The target is a DUF7852 domain-containing protein from Clostridium, and the sequence used here may cover only one domain of it.

Target sequence: MTDKNYISGKESGKAPNKAPNVIKADTLPPSVIKPVRKAGNFKVDVVVAEFDAYINSESIIHLAKPAYEIKRIDKEVFLNEARFVPTKFDYHKGKVVEGIVFLQGYLRKNIEYASLTSTGKSAIGGEINDTTARVKFLTSVVIKDFVNYPIIKPSPADETTRYFDKKALGKSTKEADRRTLEILNEPVHAEIEETDVIDADINIKGKPIEGFIHEEIFDKFVDKAVIRIRVKLLQKQQIKQYQKDYDVPEDNKTDNEIDSDDE

The site lies mainly on β-strands, where exposed hydrophobic side chains are bordered by polar and charged ones. An 87-residue minibinder meets it with strands of its own.

Starting binder: MYQLLIYLFVLGDYLIMVVELYDEKNKELDLAIMVVEVEDENSRKRVIKKGIKEIEKILKKHGVKKSLVILVVYEDGKPNVFGRERG

Modelled complex:
């Protein structure tokens, strides 16, 4: 069992070290706070953009056993992380017109190959092996048309600089004599809708197998692939709920036009 | 006033810096993207120093003496934006 909430000196397979510098941490009861009644806003993932991206992959694959034939290479795309960079926007209002998305991940290449185990007078014998390799990629796409505009709002410079010097979210460890405001924008993230291997090639430079013309043995090869992925960019945004049987204050409207009346 | 926008973030093993220069009418004058695979903290610091030199080249290329510098730093995928004047 792992300590999920954390992992206060405990990882899989390791004995925890003792003697933390924190003697005790108690959760204080919540203070009595009057809740702010809000209009029925929903915080949901909104599709910001949908586009195709292309991964050009070239990798040298090193095999554990000498091979005389590559039987199959299957490729699967795994997206680790996306980062959206606005490139044309009013940074004070956070309204974005154009941006660049960087997509980082890896290709899982599953390779099935025949390794050489024996040679006879007129035959060679082998066994089928397989392995996987992860080949990382980084690609980028310029986004000029958004289905829904992403929201990125700035923080005040002087107050935010003090905050980041402490690297704290919340109260400083020093007694501050003023309140600071930090606005944490929702991240833009990506989901792959489909993938397509649109070009694939291998380059093998082996050495001849003695006694067998046209047969070569090799322990590495170059695998080249071009893969198209269709991607949705998403960002959690607050959407105003329209209610006809529910009376709410109007002071918490969303700052973007993400409702469905946008043309 | 000219605006210099700097985005700095990590994706996997890559350190990425995007630098944009805008004129007073919000017209983009230059764009530089630096992508470097980094393995440790010292190589990261060296890359950032090289990025700063690239920024100085851009400012010199366009004769910029005074600008609003806007830094966007991503933590856990969330952008935090800082701004200050540089003259």
């Amino acid at each position: 069992m792992t300590d999920k909430n954390y992992i206060s000196g405990k990882e899989s397979g390791k004995a925890p070290n003792k003697a933390p510098n924190v003697i005790k941490a108690d959760t204080l009861p919540p203070s009595v706070i009057k809740p702010v009644r809000k209009a029925g806003n929903f915080k949901v993932d909104v599709v910001v953009a949908e586009f195709d991206a292309y991964i050009n992959s070239e990798s040298i694959i090193h095999l554990a056993k000498p091979a005389y034939e590559i039987k199959r290479i299957d490729k699967e795309v795994f997206l680790n992380e996306a980062r959206f960079v606005p490139t044309k926007f009013d940074y004070h209002k956070g309204k974005v017109v154009e941006g660049i998305v960087f997509l980082q991940g890896y290709l899982r290449k599953n390779i099935e190959y025949a390794s050489l185990t024996s040679t006879g007078k007129s035959a060679i014998g082998g066994e089928i092996n397989d392995t996987t390799a992860r080949v990382k990629f980084l690609t980028s796409v310029v986004i000029k048309d958004f289905v829904n505009y992403p929201i990125i709002k700035p923080s005040p410079a002087d107050e935010t600089t003090r905050y980041f010097d402490k690297k704290a979210l919340g109260k400083s460890t020093k007694e501050a004599d003023r309140r600071t405001l930090e606005i944490l924008n929702e991240p833009v993230h990506a989901e792959i809708e489909e993938t397509d291997v649109i070009d694939a090639d291998i380059n093998i430079k082996g050495k001849p197998i003695e006694g067998f013309i046209h047969e070569e043995i090799f322990d590495k090869f170059v695998d080249k692939a071009v893969i198209r992925i269709r991607v949705k960019l998403l960002q959690k945004q607050q959407i105003k709920q329209y209610q006809k049987d529910y009376d709410v204050p109007e002071d918490n409207k969303t700052d973007n036009e993400i409702d469905s009346d946008d043309e | 006033m000219y605006q210099l926008l700097i985005y700095l973030f990590v994706l996997g093993d890559y350190l990425i810096m995007v630098v944009e220069l805008y004129d007073e009418k919000n017209k983009e004058l230059d764009l530089a993207i630096m992508v470097v695979e980094v393995e440790d903290e010292n190589s990261r610091k060296r890359v950032i120093k090289k990025g700063i030199k690239e920024i100085e080249k851009i400012l010199k290329k366009h004769g910029v003496k005074k600008s609003l510098v806007i830094l966007v730093v991503y933590e856990d995928g969330k952008p935090n934006v800082f701004g200050r004047e540089r003259g």

Target V85, F102 and L138 form the hydrophobic centre, covered by binder Y7, F9, L11, Y14, I16, V18, I33 and V35. At the rim, target K136 forms salt bridges with binder D13 and E37. All structures and binding outcomes described here are computed predictions, not measurements. Each step mutates the parent, meaning the best binder so far, and is judged against it.

## Step 1: E20I and R84F

Binder E20, on strand 2, rests against target T87, while binder R84, on strand 5, has no stable contact. Together the mutations are predicted to be strongly deleterious, and the starting design remains the parent. The variant cannot be placed reliably on the target. Glutamate may suit the polar edge better than isoleucine, but neither mutation is tested alone.

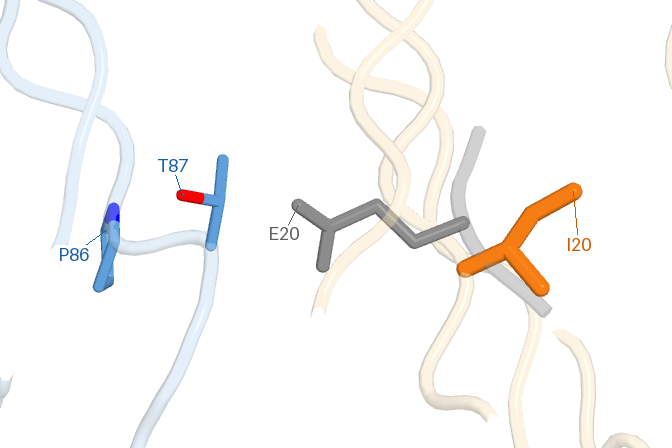
E20I overlaid on the parent's pose, with the old side chain in gray, the new one in orange and target P86 and T87 in blue. These views use one predicted model apiece and draw its polar contacts as dashes; only those that persist from model to model count as bonds in the text.

## Step 2: L11Q and D76W

On binder strand 1, L11 sits among target E81, R83, F102 and Q104; the binder's loop residue D76 has no lasting partner. The prediction is sharply deleterious, so both mutations are dropped. No dependable pose emerges. A polar amide plausibly covers target F102 less well than leucine, although the tryptophan may contribute.

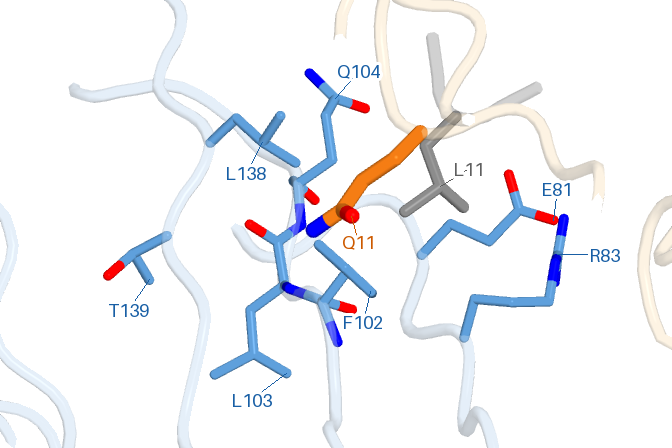
L11Q superposed on the parent's pose, among target residues including E81, R83, F102 and Q104.

## Step 3: F9L

The ring of binder F9, on strand 1, lies against target R83, V85 and F102. Leucine here is predicted to be highly deleterious and is not kept. Its contacts are uncertain, but the result suggests that hydrophobicity alone is insufficient, and that a broad, flat ring is needed to span these residues.

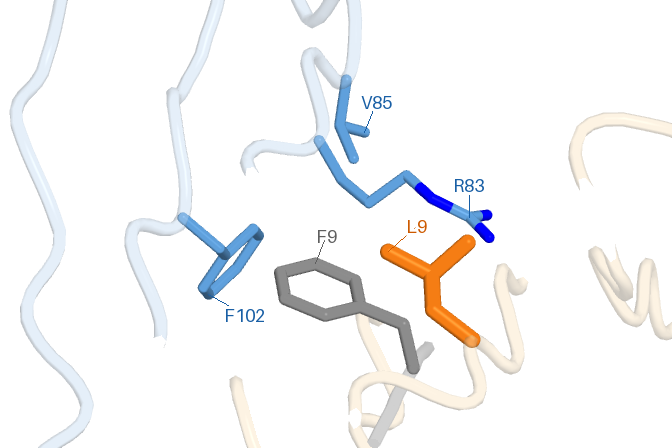
F9L with target R83, V85 and F102.

## Step 4: Y14F

This mutation removes only the hydroxyl of binder Y14, a strand 2 residue touching target Q104, K136 and L138. A large deleterious effect is predicted, and tyrosine stays. The variant has no well-defined pose. The hydroxyl may suit its polar neighbours, though no hydrogen bond is identified in the parent to explain so large a loss.

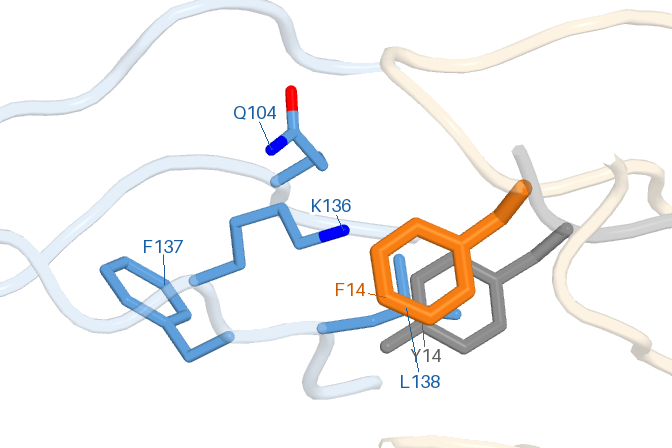
Y14F beside target Q104, K136, F137 and L138.

## Step 5: Y7L and L11H

Both positions lie on binder strand 1, where Y7 contacts target V85 and P86, and L11 contacts target E81, R83, F102 and Q104. The pair is predicted to be severely deleterious and is discarded. With no trustworthy pose, the cost could reflect the lost ring at position 7, greater polarity at 11, or both.

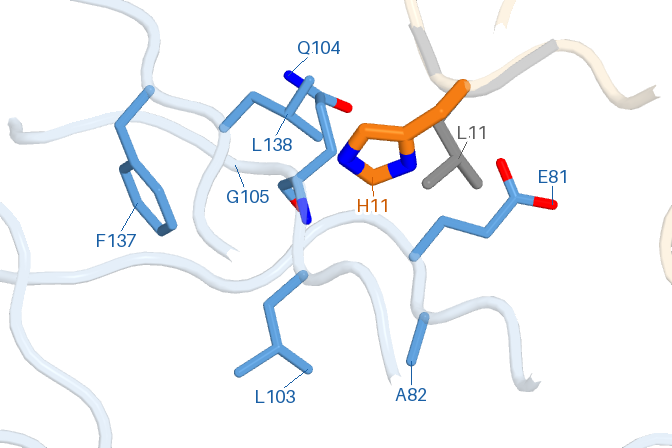
L11H laid onto the parent's pose, near target residues including E81, Q104 and L138.

## Step 6: I16D and F82Y

Binder I16, on strand 2, covers target F102 and L138, whereas binder F82, on strand 5, only grazes target F164. The computed effect is strongly deleterious, leaving the parent unchanged. No reliable complex is obtained. Burying a carboxylate against the hydrophobic centre is the likelier cause, although it is not separated from F82Y.

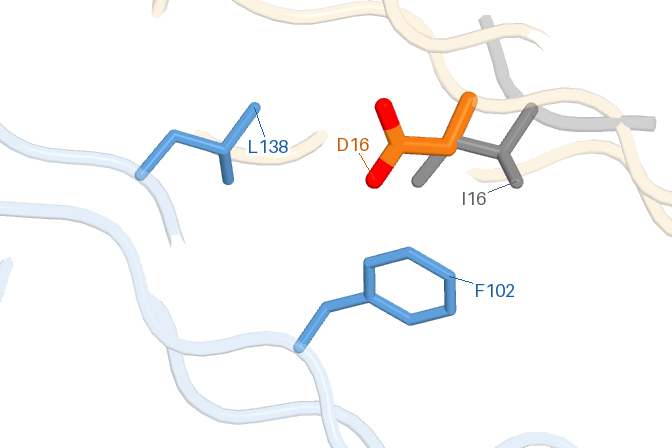
I16D with target F102 and L138.

## Step 7: E75K

This mutation reverses the charge of binder E75, a strand 4 residue without a persistent target contact. It is predicted to be highly deleterious, and glutamate is retained. The variant's placement is uncertain, and the parent's contacts do not explain the loss.

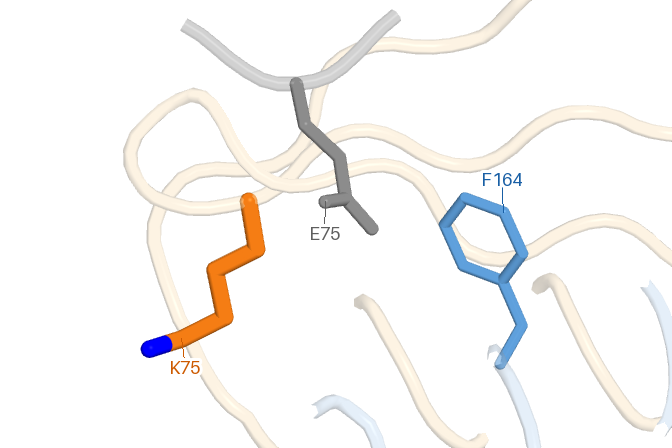
E75K overlaid on the parent's pose, with target F164.

## Step 8: L11F

Binder L11, nestled against target E81, R83, F102 and Q104, becomes a larger aromatic residue. The mutation is predicted to be deleterious, though less severely than the preceding ones, and is not adopted. The pose is again unresolved. Phenylalanine may preserve nonpolar character that glutamine and histidine lack while fitting less well than leucine, but those two were tested alongside other mutations.

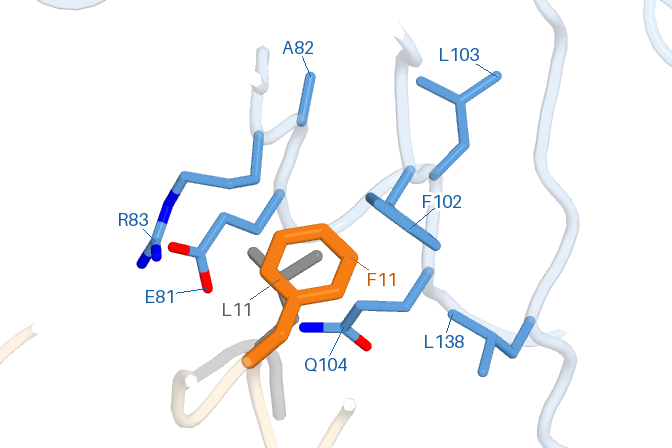
L11F among target residues including E81, R83, F102 and Q104.

## Step 9: P79K and N80F

Neither P79 nor N80, neighbours on binder strand 5, holds a stable contact with the target. Replacing both is predicted to be strongly deleterious, so the parent stands. No new contacts can be assigned, and the old ones offer no explanation. Losing proline's backbone constraint might alter how the strand begins.

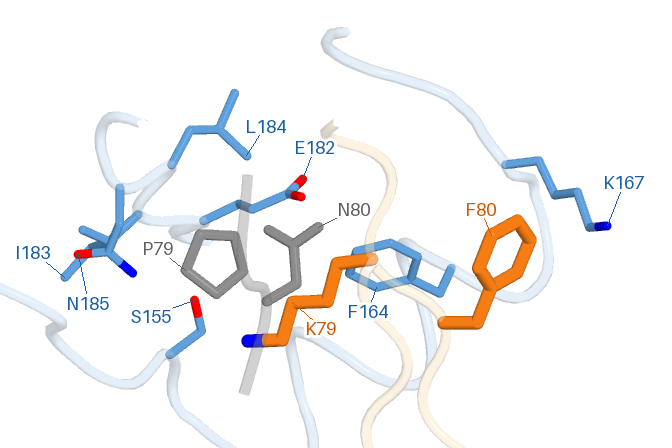
P79K and N80F on the parent's pose, with target residues including F164, I183 and L184.

## Step 10: G83T and R84F

Further along binder strand 5, G83 and R84 also lack lasting target contacts. This pair is predicted to be strongly beneficial, and the variant becomes the parent.

Binder T83 brushes target R162 and F164, and binder F84 packs against target F164. The pose shifts, bringing binder N26 onto target Y91, L31 onto target T87 and I33 onto target I100. Threonine favors β-structure far more than glycine and may steady the strand, while phenylalanine adds an aromatic contact. R84F also appears in the deleterious pair of step 1, but neither step isolates it, so the credit belongs to the combination.

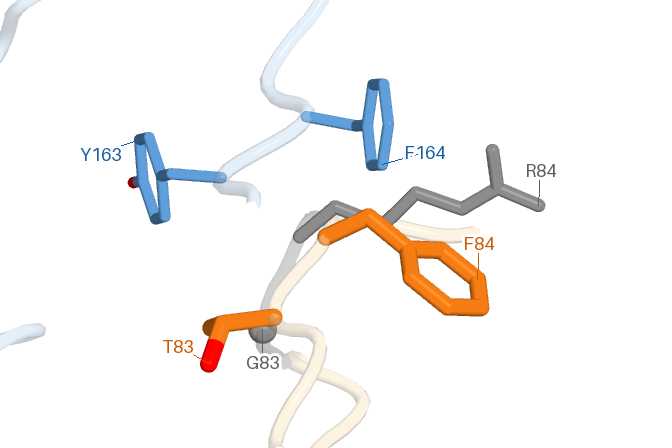
G83T and R84F near target Y163 and F164, with the previous binder laid onto the new pose.

## Step 11: P79K and E85Y

On strand 5 of the new parent, P79 lightly touches target L184, and E85 skims target F164 and D165. The predicted outcome is severely deleterious, and neither mutation is carried forward. No credible pose is found, and such faint contacts hardly explain the loss. P79K is shared with step 9, which suggests, without proving, that the proline matters.

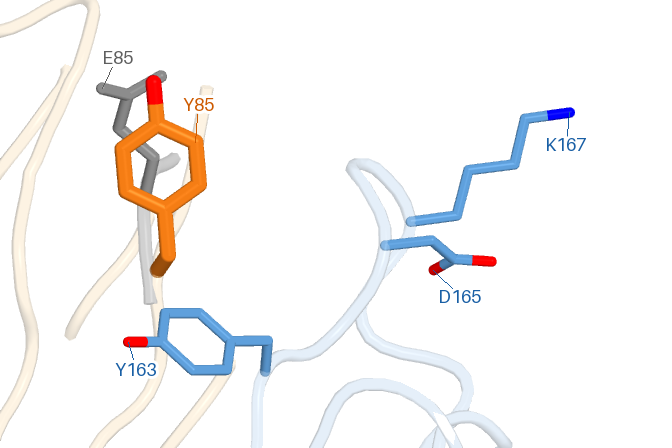
E85Y with target Y163, D165 and K167.

## Step 12: D13Y and K78H

Binder D13 forms a salt bridge from its loop to target K136, while binder K78, on strand 5, has no regular partner. Mutating both is predicted to be highly deleterious, and the parent is kept. The complex is poorly defined. Tyrosine cannot preserve the ion pair, a plausible cause, though K78H may share responsibility.

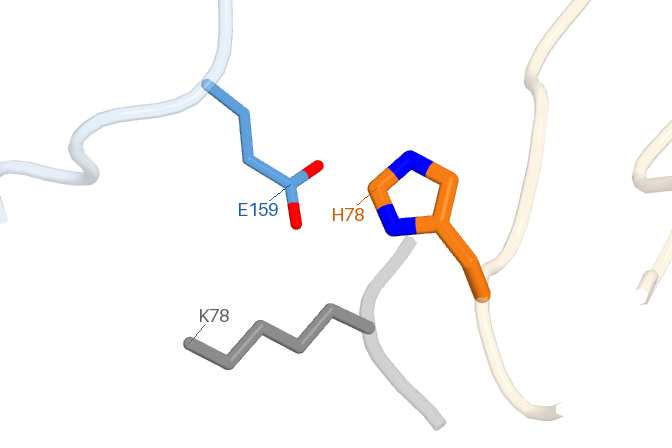
K78H superposed on the parent's pose, with target E159.

## Step 13: V10Q

Binder V10 lies between F9 and L11 on strand 1 and makes only glancing contact with target E81. Glutamine is predicted to be beneficial and joins G83T and R84F in the parent.

Binder Q10 touches target E81 just as lightly. The pose shifts, and binder F84 loses its packing against target F164, so the contacts do not account for the gain. Because side chains alternate along a strand, position 10 probably points away from the main interface and may act through the binder's own structure.

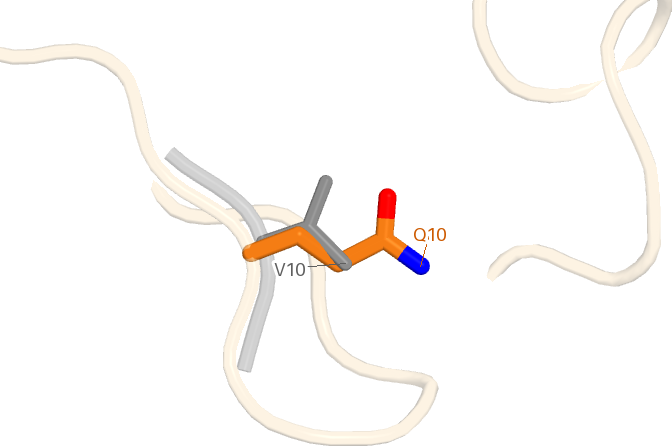
V10Q, with no target residue near enough to be drawn.

## Step 14: I16H and L31V

Binder I16 lies over target F102 and L138, and binder L31, on strand 3, meets target T87. The prediction for the pair is strongly deleterious, and both are set aside. The variant has no dependable placement. As with aspartate in step 6, a more polar residue at 16 may suit the hydrophobic centre poorly, while the shorter valine may fall short of target T87.

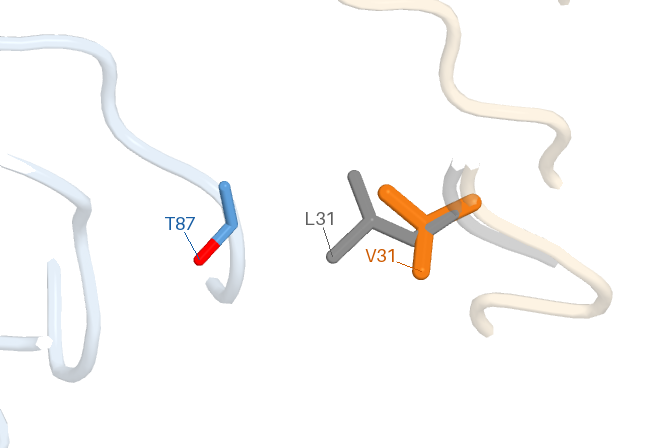
L31V overlaid on the parent's pose, beside target T87.

## Step 15: Y7Q

Binder Y7, whose ring rests on target V85 and P86, is here mutated alone. The change is predicted to be highly deleterious, so tyrosine remains.

Binder Q7 scarcely reaches either residue, and the pose moves. Binder V18, Y22 and L31 lose their packing against target V85, F89 and T87, respectively. Binder G12 gains a backbone hydrogen bond to target E81 and binder L31 meets target I100, but binder E28 approaches the like-charged target E98. The ring probably helps hold the binder in position, a reading consistent with Y7L in step 5.

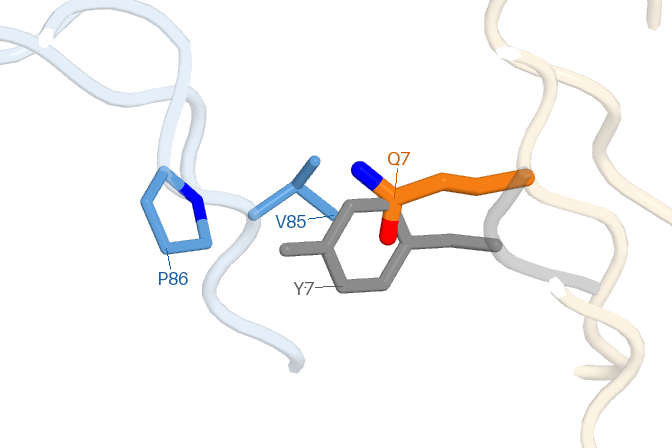
Y7Q with target V85 and P86.

## Step 16: Y14I and Y74S

Binder Y14 now contacts target Q104, K136, F137 and L138, and binder Y74, on strand 4, leans on target R83. Exchanging both tyrosines is predicted to be severely deleterious, and the parent is unchanged. No reliable pose results. Smaller side chains probably leave these surfaces uncovered, and step 4 already indicates that position 14 is sensitive even when its ring is kept.

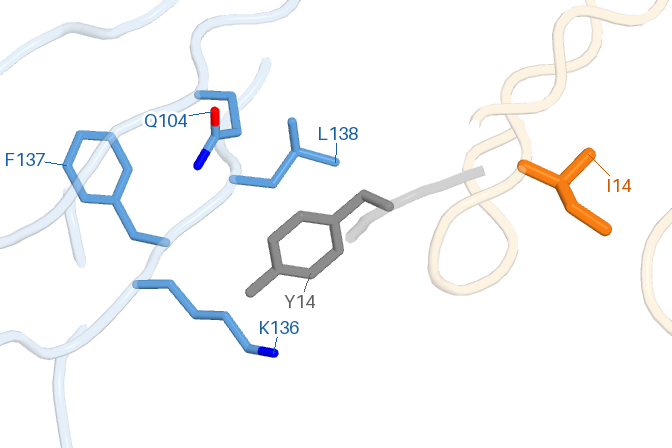
Y14I on the parent's pose, with target Q104, K136, F137 and L138.

## The resulting design and its interface

The best design is that of step 13, which carries V10Q, G83T and R84F. It is predicted to bind far better than the starting design, and its interface is modelled with confidence.

Final binder: MYQLLIYLFQLGDYLIMVVELYDEKNKELDLAIMVVEVEDENSRKRVIKKGIKEIEKILKKHGVKKSLVILVVYEDGKPNVFTFERG

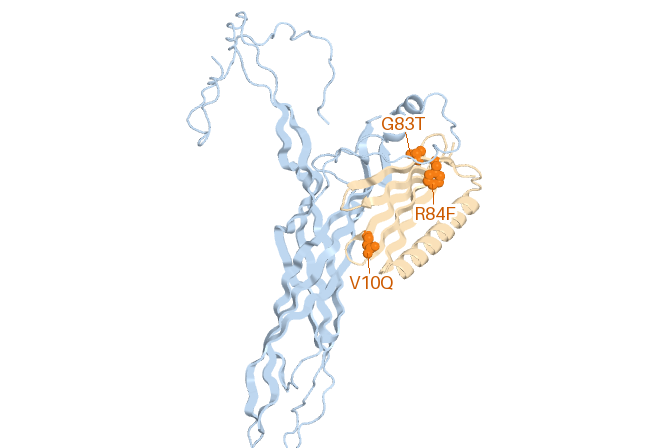
The final complex, with the target in pale blue, the binder in pale orange and the side chains that differ from the start as orange spheres.

The predictions favor a sheet that lays hydrophobic side chains across target V85, I100, F102 and L138. Single mutations give the clearest preferences on the binder: tyrosine at 7, phenylalanine at 9, leucine at 11 and tyrosine, with its hydroxyl, at 14. Paired mutations support an aliphatic residue at 16 and an acid at 13, facing target K136. Modelled contacts alone support aliphatic residues at 18, 33 and 35 and a second acid at 37. Binder E20, Y22, N26, E28 and L31 extend the interface along target T87 to Y91, while binder Y74 and P79 meet target R83 and I183.

Away from the centre, the predictions favor binder T83 and F84 together, glutamine at 10, glutamate at 75 and, less certainly, proline at 79. They disfavor shrinking the interface aromatics, enlarging binder L11, placing polar or charged groups over the hydrophobic centre, and giving up the salt bridge from binder D13. They also caution against treating a position with few contacts as free to vary, since mutations at such positions produce both the predicted gains and several large losses.